The target is the bacterial protein TsaB, the dimerization subunit of the tRNA threonylcarbamoyltransferase complex.

Target sequence: MRNRWPLILAINTTAGPFGLALLEKNGSVRAEIFASQGKGHYGALMPAVGFLISSCGATPSEIEAVAVATGPGSFTGLRIGLSTAKGFSHALNVPVIGIPSLEAMALQCSCTELPLVALIDSRRGEFFACCFMPGTGGRYVRKSEDLCLRAEDMGDLFKEKSLIIGNNFSAQWPIIREALGEKALCAPIHLWKTDAASLGIPALERLANEQYDDPDFISPLYFRPPDIRAPHPA

Starting minibinder sequence: MSEIKELFKEMIEYLLEQAPKNEELKELAEEVIKYFKEFLDNDDVSDETIDKFLDDLNRIEIKAFIENDDNR

Here is the predicted structure of the unmutated complex.
């Protein structure tokens, strides 16, 4: 029976107080919560996990794996989400699967024939960014490493119209449109978030291939890979 | 620096709220507060120490969460 199947707990705290989802192993979303605003990660995250599990009639023992966004993103958010994932992994004796945040964001958008650029806030007028191309099965696939660059430098990454998705529409879209003009097409505004359900497909693939992360050593993605402009000083 | 200080503030506020309800969280609160006072004086904080406190907090909370479910 479908109600007896194990669940995946997905945690995405890349850019806000939390994103949570309970996923079936077939990829169906049993329940999800997203909040972009809120005071304090501790005051919200664990009560939300409890509500999510109880609201769909599940128990913690039905969780078979934990998927967690690894960044780049918020320093405090990522550490809290990763620590929570480790806590469930240890308490339930289940694997942890880390998913890069920009890959998860790209999967929120239905695949078109256009390239996709996913963005997450960085400091100093920069963005963590990654380019994706249409792939088989209606899914975007990674084309570049995670980059850290300014909006005006992104034009050299793509030569044609591309969809843009970020995590903060009001702050980000005006800057991107000014810098890239007609080459930048806005993904639907409601997709500008870091939801947890989008961790599901890559987490299921990793689980099926037994590609788990060590919960004692999983850590935030903190590196800024080389970009198309002059290298940063060391 | 301000992100680290803000994280400690959030942890302490939360732990103090929970301390009357859970002895393990009370003990953790005392440890975090002591360390935060030293941080303010010495400016010497490791990522390892921050992660340890987060891991301890979540371990205690998730253990309690699971135990309450097992008692139903």
């Amino acid at each position: 029976m479908r109600n007896r199947w194990p669940l995946i707990l997905a945690i995405n705290t890349t850019a806000g107080p939390f994103g949570l989802a309970l996923l079936e192993k077939n990829g169906s979303v049993r329940a999800e919560i997203f909040a972009s605003q809120g005071k304090g990660h501790y005051g919200a995250l664990m009560p939300a996990v409890g509500f999510l599990i109880s609201s769909c009639g599940a128990t913690p023992s039905e969780i078979e794996a934990v998927a967690v966004a690894t960044g780049p993103g918020s320093f405090t958010g990522l550490r809290i989400g990763l620590s929570t994932a480790k806590g469930f992994s240890h308490a339930l004796n289940v694997p942890v699967i880390g998913i890069p945040s920009l890959e998860a964001m790209a999967l929120q958008c239905s695949c078109t024939e256009l390239p996709l650029v996913a963005l997450i806030d960085s400091r100093r007028g920069e963005f963590f960014a990654c380019c994706f191309m249409p792939g088989t099965g209606g899914r975007y696939v990674r084309k570049s490493e995670d980059l850290c660059l300014r909006a005006e430098d992104m034009g050299d990454l793509f030569k044609e119209k591309s969809l843009i998705i970020g995590n903060n529409f009001s702050a980000q879209w005006p800057i991107i449109r000014e810098a890239l003009g007609e080459k930048a097409l806005c993904a639907p505004i409601h997709l500008w978030k870091t939801d947890a359900a989008s961790l599901g497909i890559p987490a299921l693939e990793r689980l099926a291939n037994e590609q788990y992360d060590d919960p004692d050593f999983i850590s935030p993605l903190y590196f800024r890979p080389p970009d198309i402009r002059a290298p940063h000083p060391a | 620096m301000s992100e680290i200080k803000e994280l400690f503030k959030e942890m302490i506020e939360y732990l103090l709220e929970q301390a009357p309800k859970n002895e393990e969280l009370k003990e953790l609160a005392e440890e975090v507060i002591k360390y935060f006072k030293e941080f303010l004086d010495n400016d010497d904080v490791s990522d390892e120490t921050i992660d340890k406190f987060l891991d301890d907090l979540n371990r205690i909370e998730i253990k309690a969460f699971i135990e309450n479910d097992d008692n139903r």

All structures here are computational predictions, and every outcome is calculated from the modelled interface rather than measured.

## Mutant 1

With the starting design as the baseline, what do E3I and L7A in binder helix 1 do?

Result: The pair is computed to be unfavorable and is dropped. Binder L7 touches target Y42, T76 and I80, whereas alanine reaches only Y42, suggesting a loss of hydrophobic packing. Binder position 3 shifts from target F75 to T76.

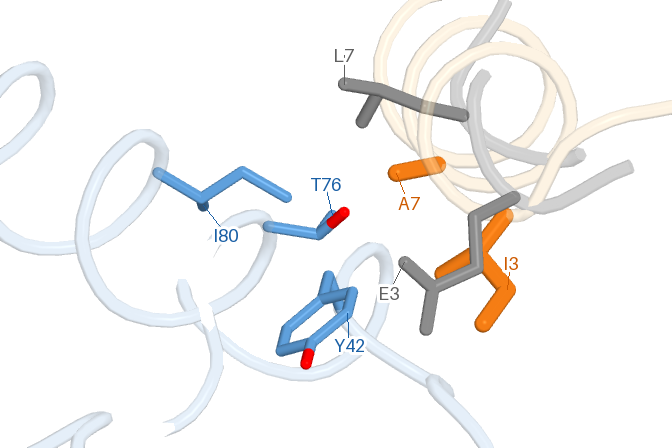
L7A and E3I near target Y42, T76 and I80, with the old binder overlaid on the new pose (old side chains gray, new orange, target residues blue). Dashes in these pictures mark polar contacts in a single prediction; the discussion ignores those that don't recur across predictions.

## Mutant 2

How does the binder fare with Y14E in helix 1 and I66F in helix 3?

Result: These mutations are predicted to be severely damaging, so the baseline stays. Binder Y14 originally rests against target Y42 and G43, and binder I66 against target P60 and L92. The mutant cannot be placed reliably, so its contacts offer no explanation.

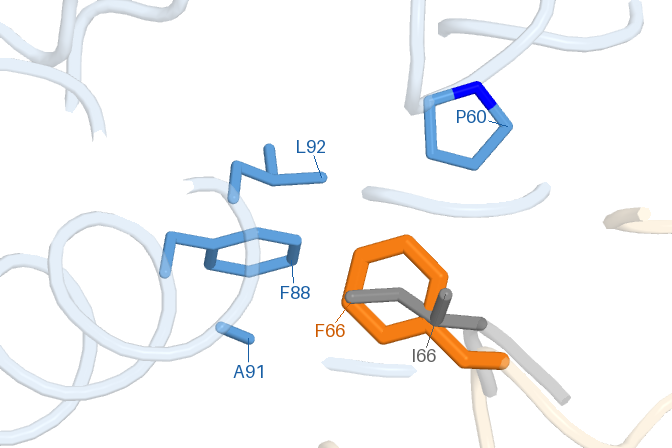
I66F beside target P60, F88, A91 and L92.

## Mutant 3

What follows from E10D in helix 1 and L57K in helix 3?

Result: The combination is computed to be highly unfavorable and is discarded. Both original residues touch target Y42. Shortening one and charging the other may disturb that packing, but the mutant's position is too uncertain to tell.

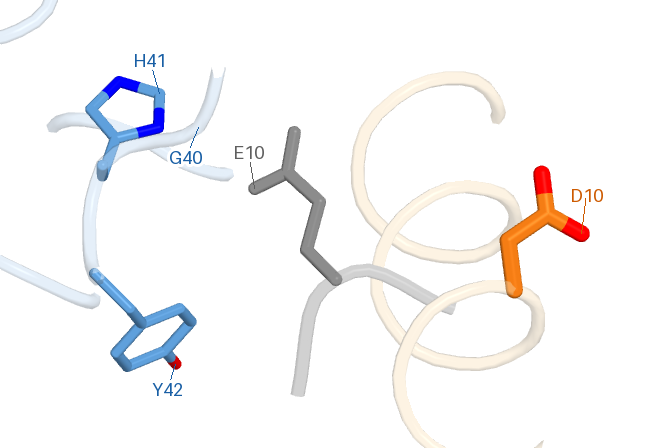
E10D overlaid on the baseline pose, near target G40, H41 and Y42.

## Mutant 4

What happens when E61I and D69G remove two acidic side chains from helix 3?

Result: The change is predicted to be advantageous and becomes the baseline. Binder position 61 now only grazes target M46, as position 69 does target T59 and P60. Removing charge beside nonpolar residues may help, as may new hydrogen bonds from binder E3 to target T76 and from binder E10 to the target G43 backbone.

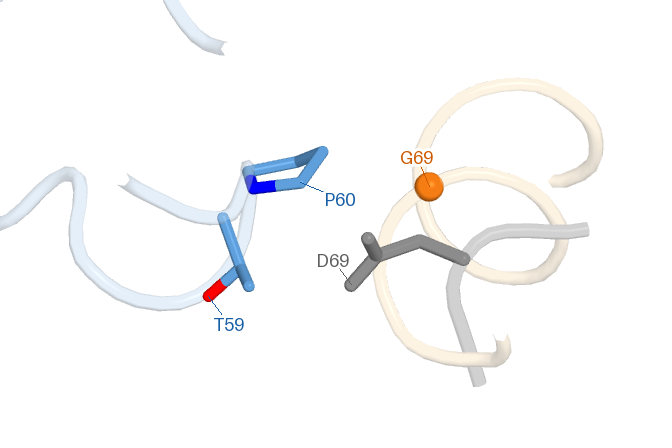
D69G beside target T59 and P60.

## Mutant 5

What is the effect of enlarging two binder residues through Y14W and I62Y?

Result: The effect is computed to be strongly unfavorable, and neither is kept. Baseline Y14 contacts target M46 and P47, while baseline I62 sits against target M46, T84, G87 and F88. Crowding is plausible, though no dependable model of the mutant complex shows it.

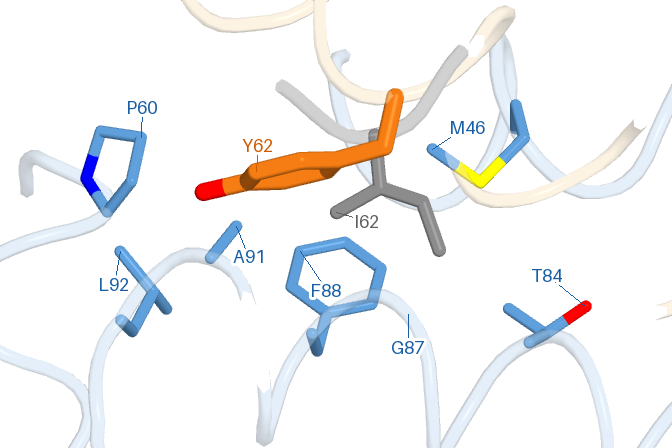
I62Y among target M46, T84, G87, F88 and their neighbors.

## Mutant 6

How do L7V, R59P and F65I compare with the baseline?

Result: They are predicted to be damaging and are dropped. Binder F65 spans target M46, V49, G50, I53, P60 and F88, a largely hydrophobic patch where isoleucine reaches only M46. Proline gives up the arginine's contact with target H90 and may distort binder helix 3. Valine retains target I80 and adds Y42.

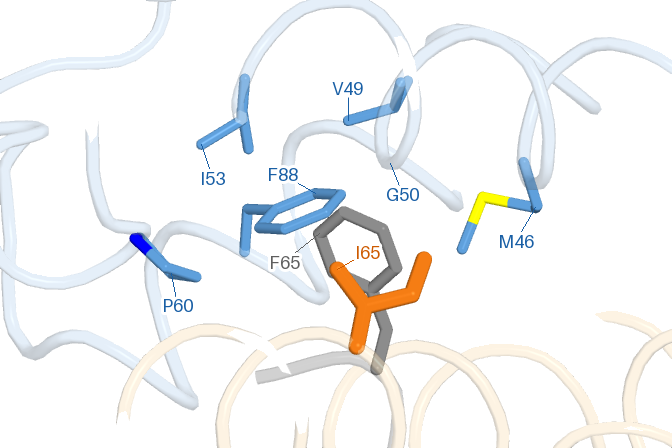
F65I against target M46, V49, G50, I53, P60 and F88.

## Mutant 7

What do N58M and G69E do in helix 3?

Result: Computed to be favorable, this pair joins the baseline. Methionine trades asparagine's hydrogen bond to target S83 for packing across target M46, I80, S83 and T84, and binder E69 lies against target P60. A long, flexible nonpolar chain probably suits the site at 58, although neither mutation is tested alone.

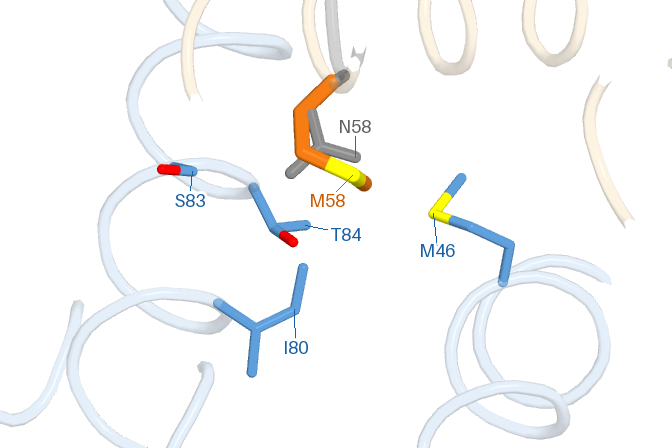
N58M among target M46, I80, S83 and T84.

## Mutant 8

What comes of shortening two helix 3 side chains with R59A and F65V?

Result: Shortening them is predicted to be damaging, and the baseline holds. Alanine loses target H90, and valine keeps only target M46 from the patch that phenylalanine covers. As with F65I, a small branched residue seems unable to replace the ring.

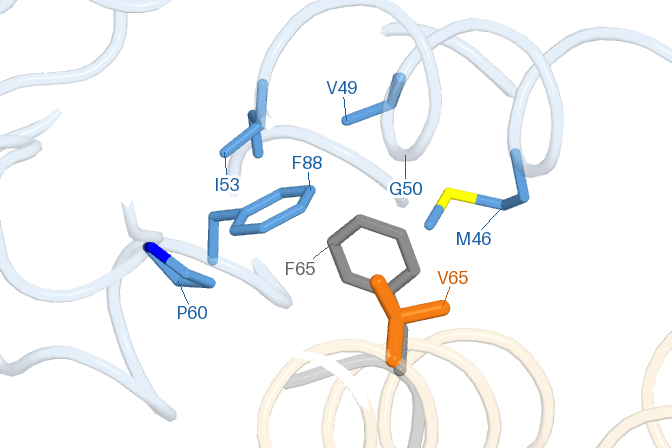
F65V against target M46, V49, G50, I53, P60 and F88.

## Mutant 9

How does the binder respond to Y14N, L54I and I62V?

Result: This set is computed to be unfavorable and is discarded. Asparagine exchanges packing against target M46 and P47 for a hydrogen bond to the target G43 backbone. Binder position 54 keeps target R79 but loses I80 and S83, while position 62 loses target T84. Thinner packing overall is a likely cause.

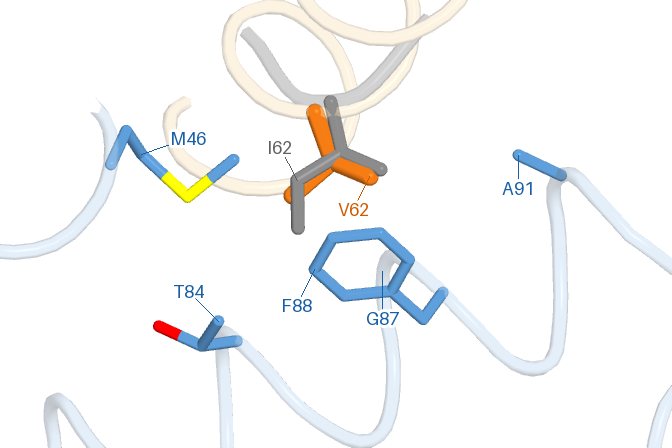
I62V near target M46, T84, G87, F88 and A91.

## Mutant 10

What happens with E10D, D47Y and I62F together?

Result: They are predicted to be severely damaging, and none is retained. Tyrosine touches target F75 instead of forming a salt bridge with target R79. The shorter binder D10 keeps a hydrogen bond to the target backbone at Y42 but loses the one at G43. Phenylalanine meets the same residues as isoleucine, yet binder M58 loses target M46, perhaps through crowding.

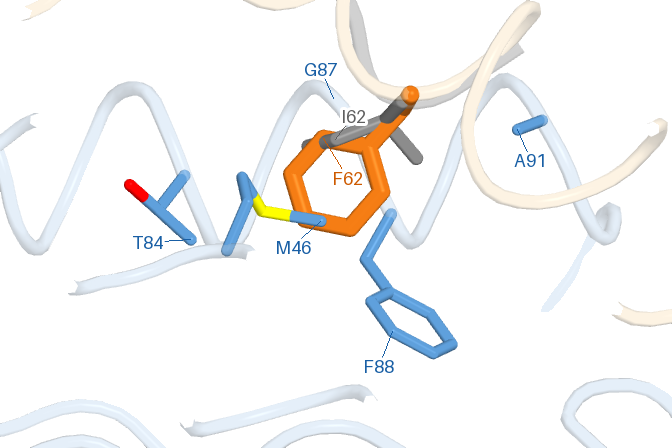
I62F near target M46, T84, G87, F88 and A91.

## Mutant 11

What if E3S and D47Q replace two binder acids with neutral polar residues?

Result: The swap is computed to be unfavorable and is dropped. Serine loses contact with target T76, and glutamine lies against target F75 with no salt bridge to R79. Together with D47Y, this suggests that the negative charge at binder position 47 matters.

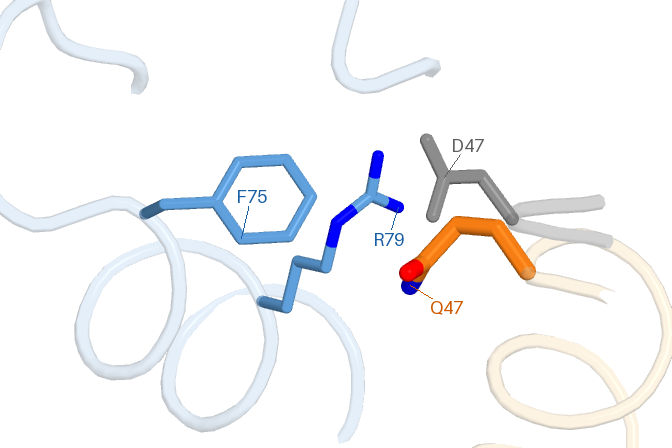
D47Q beside target F75 and R79.

## Mutant 12

How do L7K and M58I affect the interface?

Result: The pair is predicted to be highly damaging, leaving the baseline unchanged. Lysine exchanges target T76 for G40 and brings a charge beside target Y42 and I80, where shedding water may be costly. Isoleucine, shorter than methionine, no longer reaches target M46.

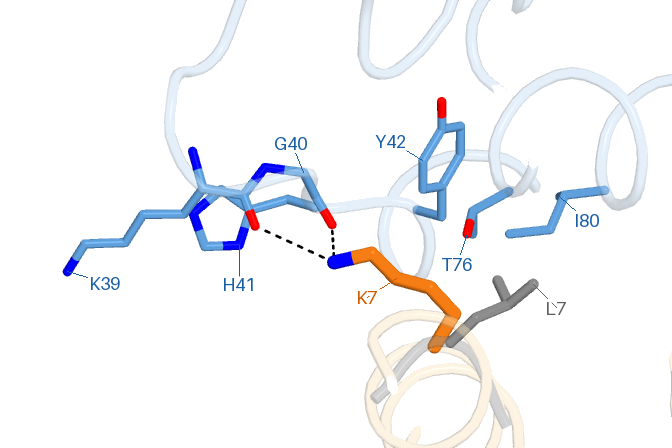
L7K among target G40, Y42, T76, I80 and their neighbors.

## Mutant 13

What does Y14W do when paired with I62V?

Result: This mutant is computed to be strongly unfavorable and is set aside. Tryptophan preserves contact with target M46 and P47, while valine loses target T84. Binder M11 also loses target Y42, and binder D70 its hydrogen bond to target S61. These modest changes do not readily explain so large an effect.

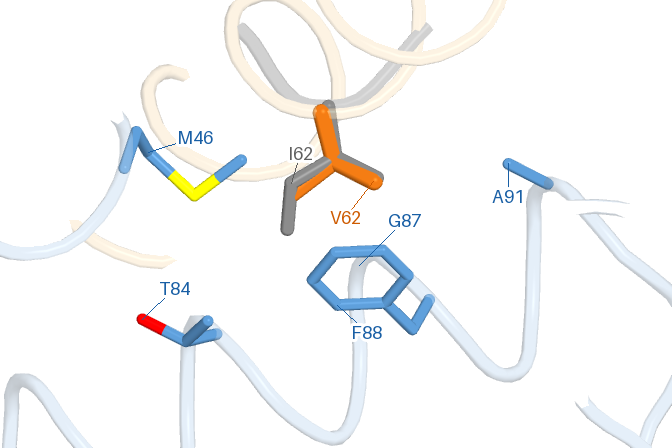
I62V beside target M46, T84, G87, F88 and A91.

## Mutant 14

What follows from L7Y and M11L, one turn apart in helix 1?

Result: The two are predicted to be damaging and are not kept. Tyrosine touches target G43 instead of T76, while leucine loses methionine's contacts with target Y42 and I80. Binder M58 also parts from target I80, so the ring may disturb neighboring packing.

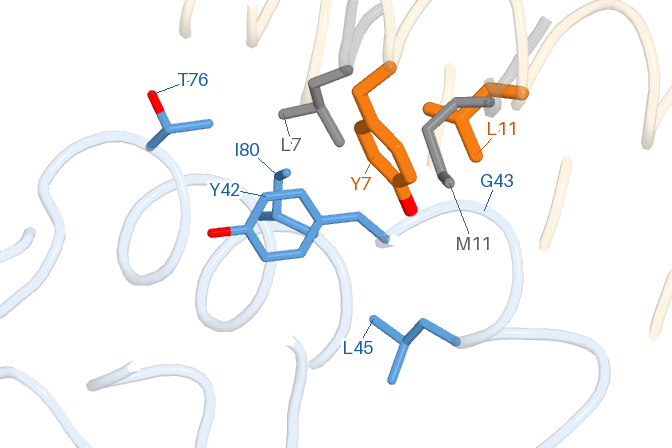
L7Y and M11L near target Y42, G43, L45, T76 and I80.

## Mutant 15

How do I50Y and M58T fare in helix 3?

Result: They are computed to be unfavorable, so the baseline remains. Tyrosine makes fuller contact with target R79, but threonine touches only target S83, giving up M46, I80 and T84. Like M58I, this points to the value of methionine's reach.

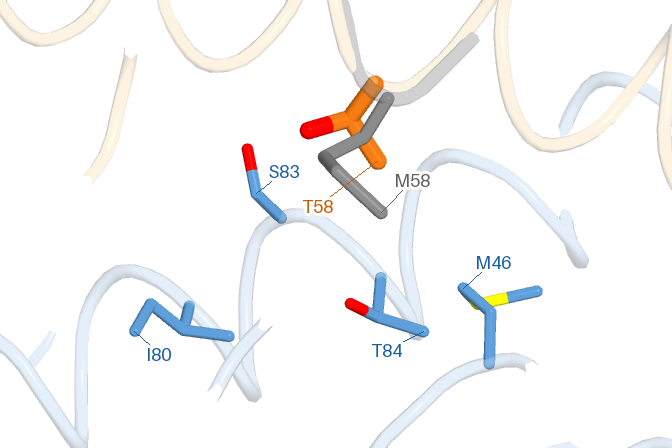
M58T among target M46, I80, S83 and T84.

## Mutant 16

What is the combined effect of R59L, I62V and R72K?

Result: The trio is predicted to be advantageous and forms the new baseline. Leucine rests on target G87 and A91 rather than H90, a plausible match for a nonpolar side chain. Valine again loses target T84, binder I61 gains target M46, and binder loop position 72 makes no stable contact before or after. Since I62V also appears in unfavorable mutants, its companions may decide the outcome.

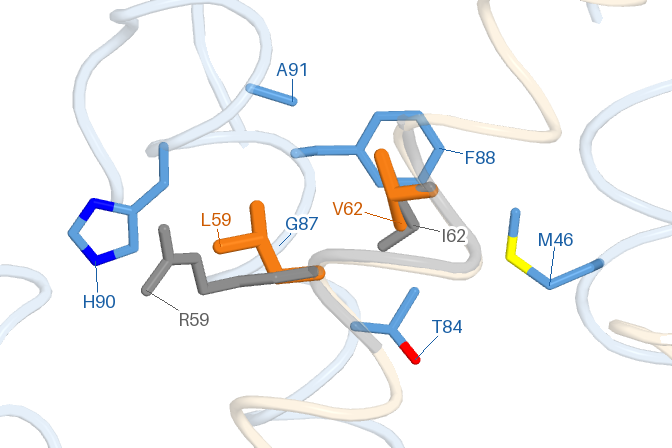
I62V and R59L near target M46, T84, G87, F88, H90 and A91.

## Mutant 17

What do I4H, D55L and I66L do to the baseline?

Result: They are predicted to be severely damaging and are discarded. Binder L55 touches target K86 but cannot reproduce aspartate's salt bridge to it or hydrogen bond to target S83, probably the main cost. Histidine gains a hydrogen bond to target R79, and binder position 66 keeps target P60 and L92.

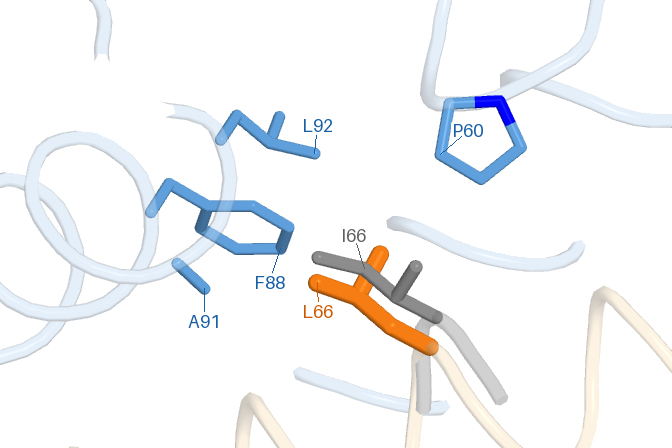
I66L beside target P60, F88, A91 and L92.

## What the predictions favor

Mutant 16 is the best design overall, computed to be far more favorable than the start. It carries N58M, R59L, E61I, I62V, D69E and R72K.

Final sequence: MSEIKELFKEMIEYLLEQAPKNEELKELAEEVIKYFKEFLDNDDVSDETIDKFLDDLMLIIVKAFIENEDNK

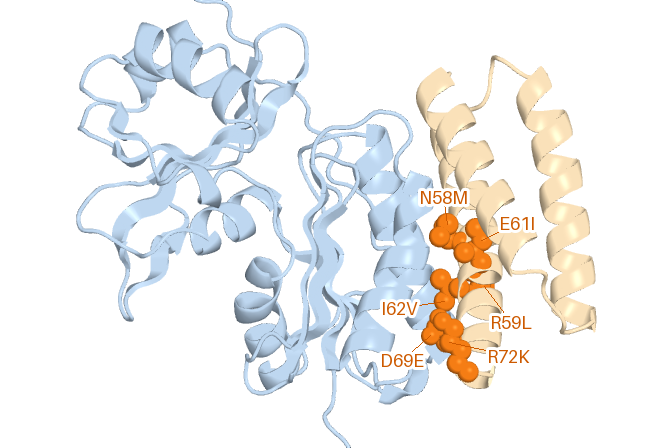
The final complex, with the target pale blue, the binder pale orange and side chains that differ from the start as orange spheres.

Because every mutant combines mutations, preferences at single positions are inferences. The predictions favor a hydrophobic face on binder helix 3: leucine at 54 and 59, a long methionine at 58, compact aliphatic residues at 61 and 62, and phenylalanine at 65 to span the patch around target M46, I53 and F88. On helix 1, they favor binder L7 and M11 against target Y42 and I80, and binder Y14 against target M46 and P47.

They also favor acids with defined partners: binder D47 and D51 at target R79, binder D55 at target S83 and K86, and binder E10 at the target Y42 and G43 backbone. In the binder, they argue against neutralizing 47 or 55, shortening 10, 58 or 65, replacing L7 or Y14, and placing an aromatic ring at 62.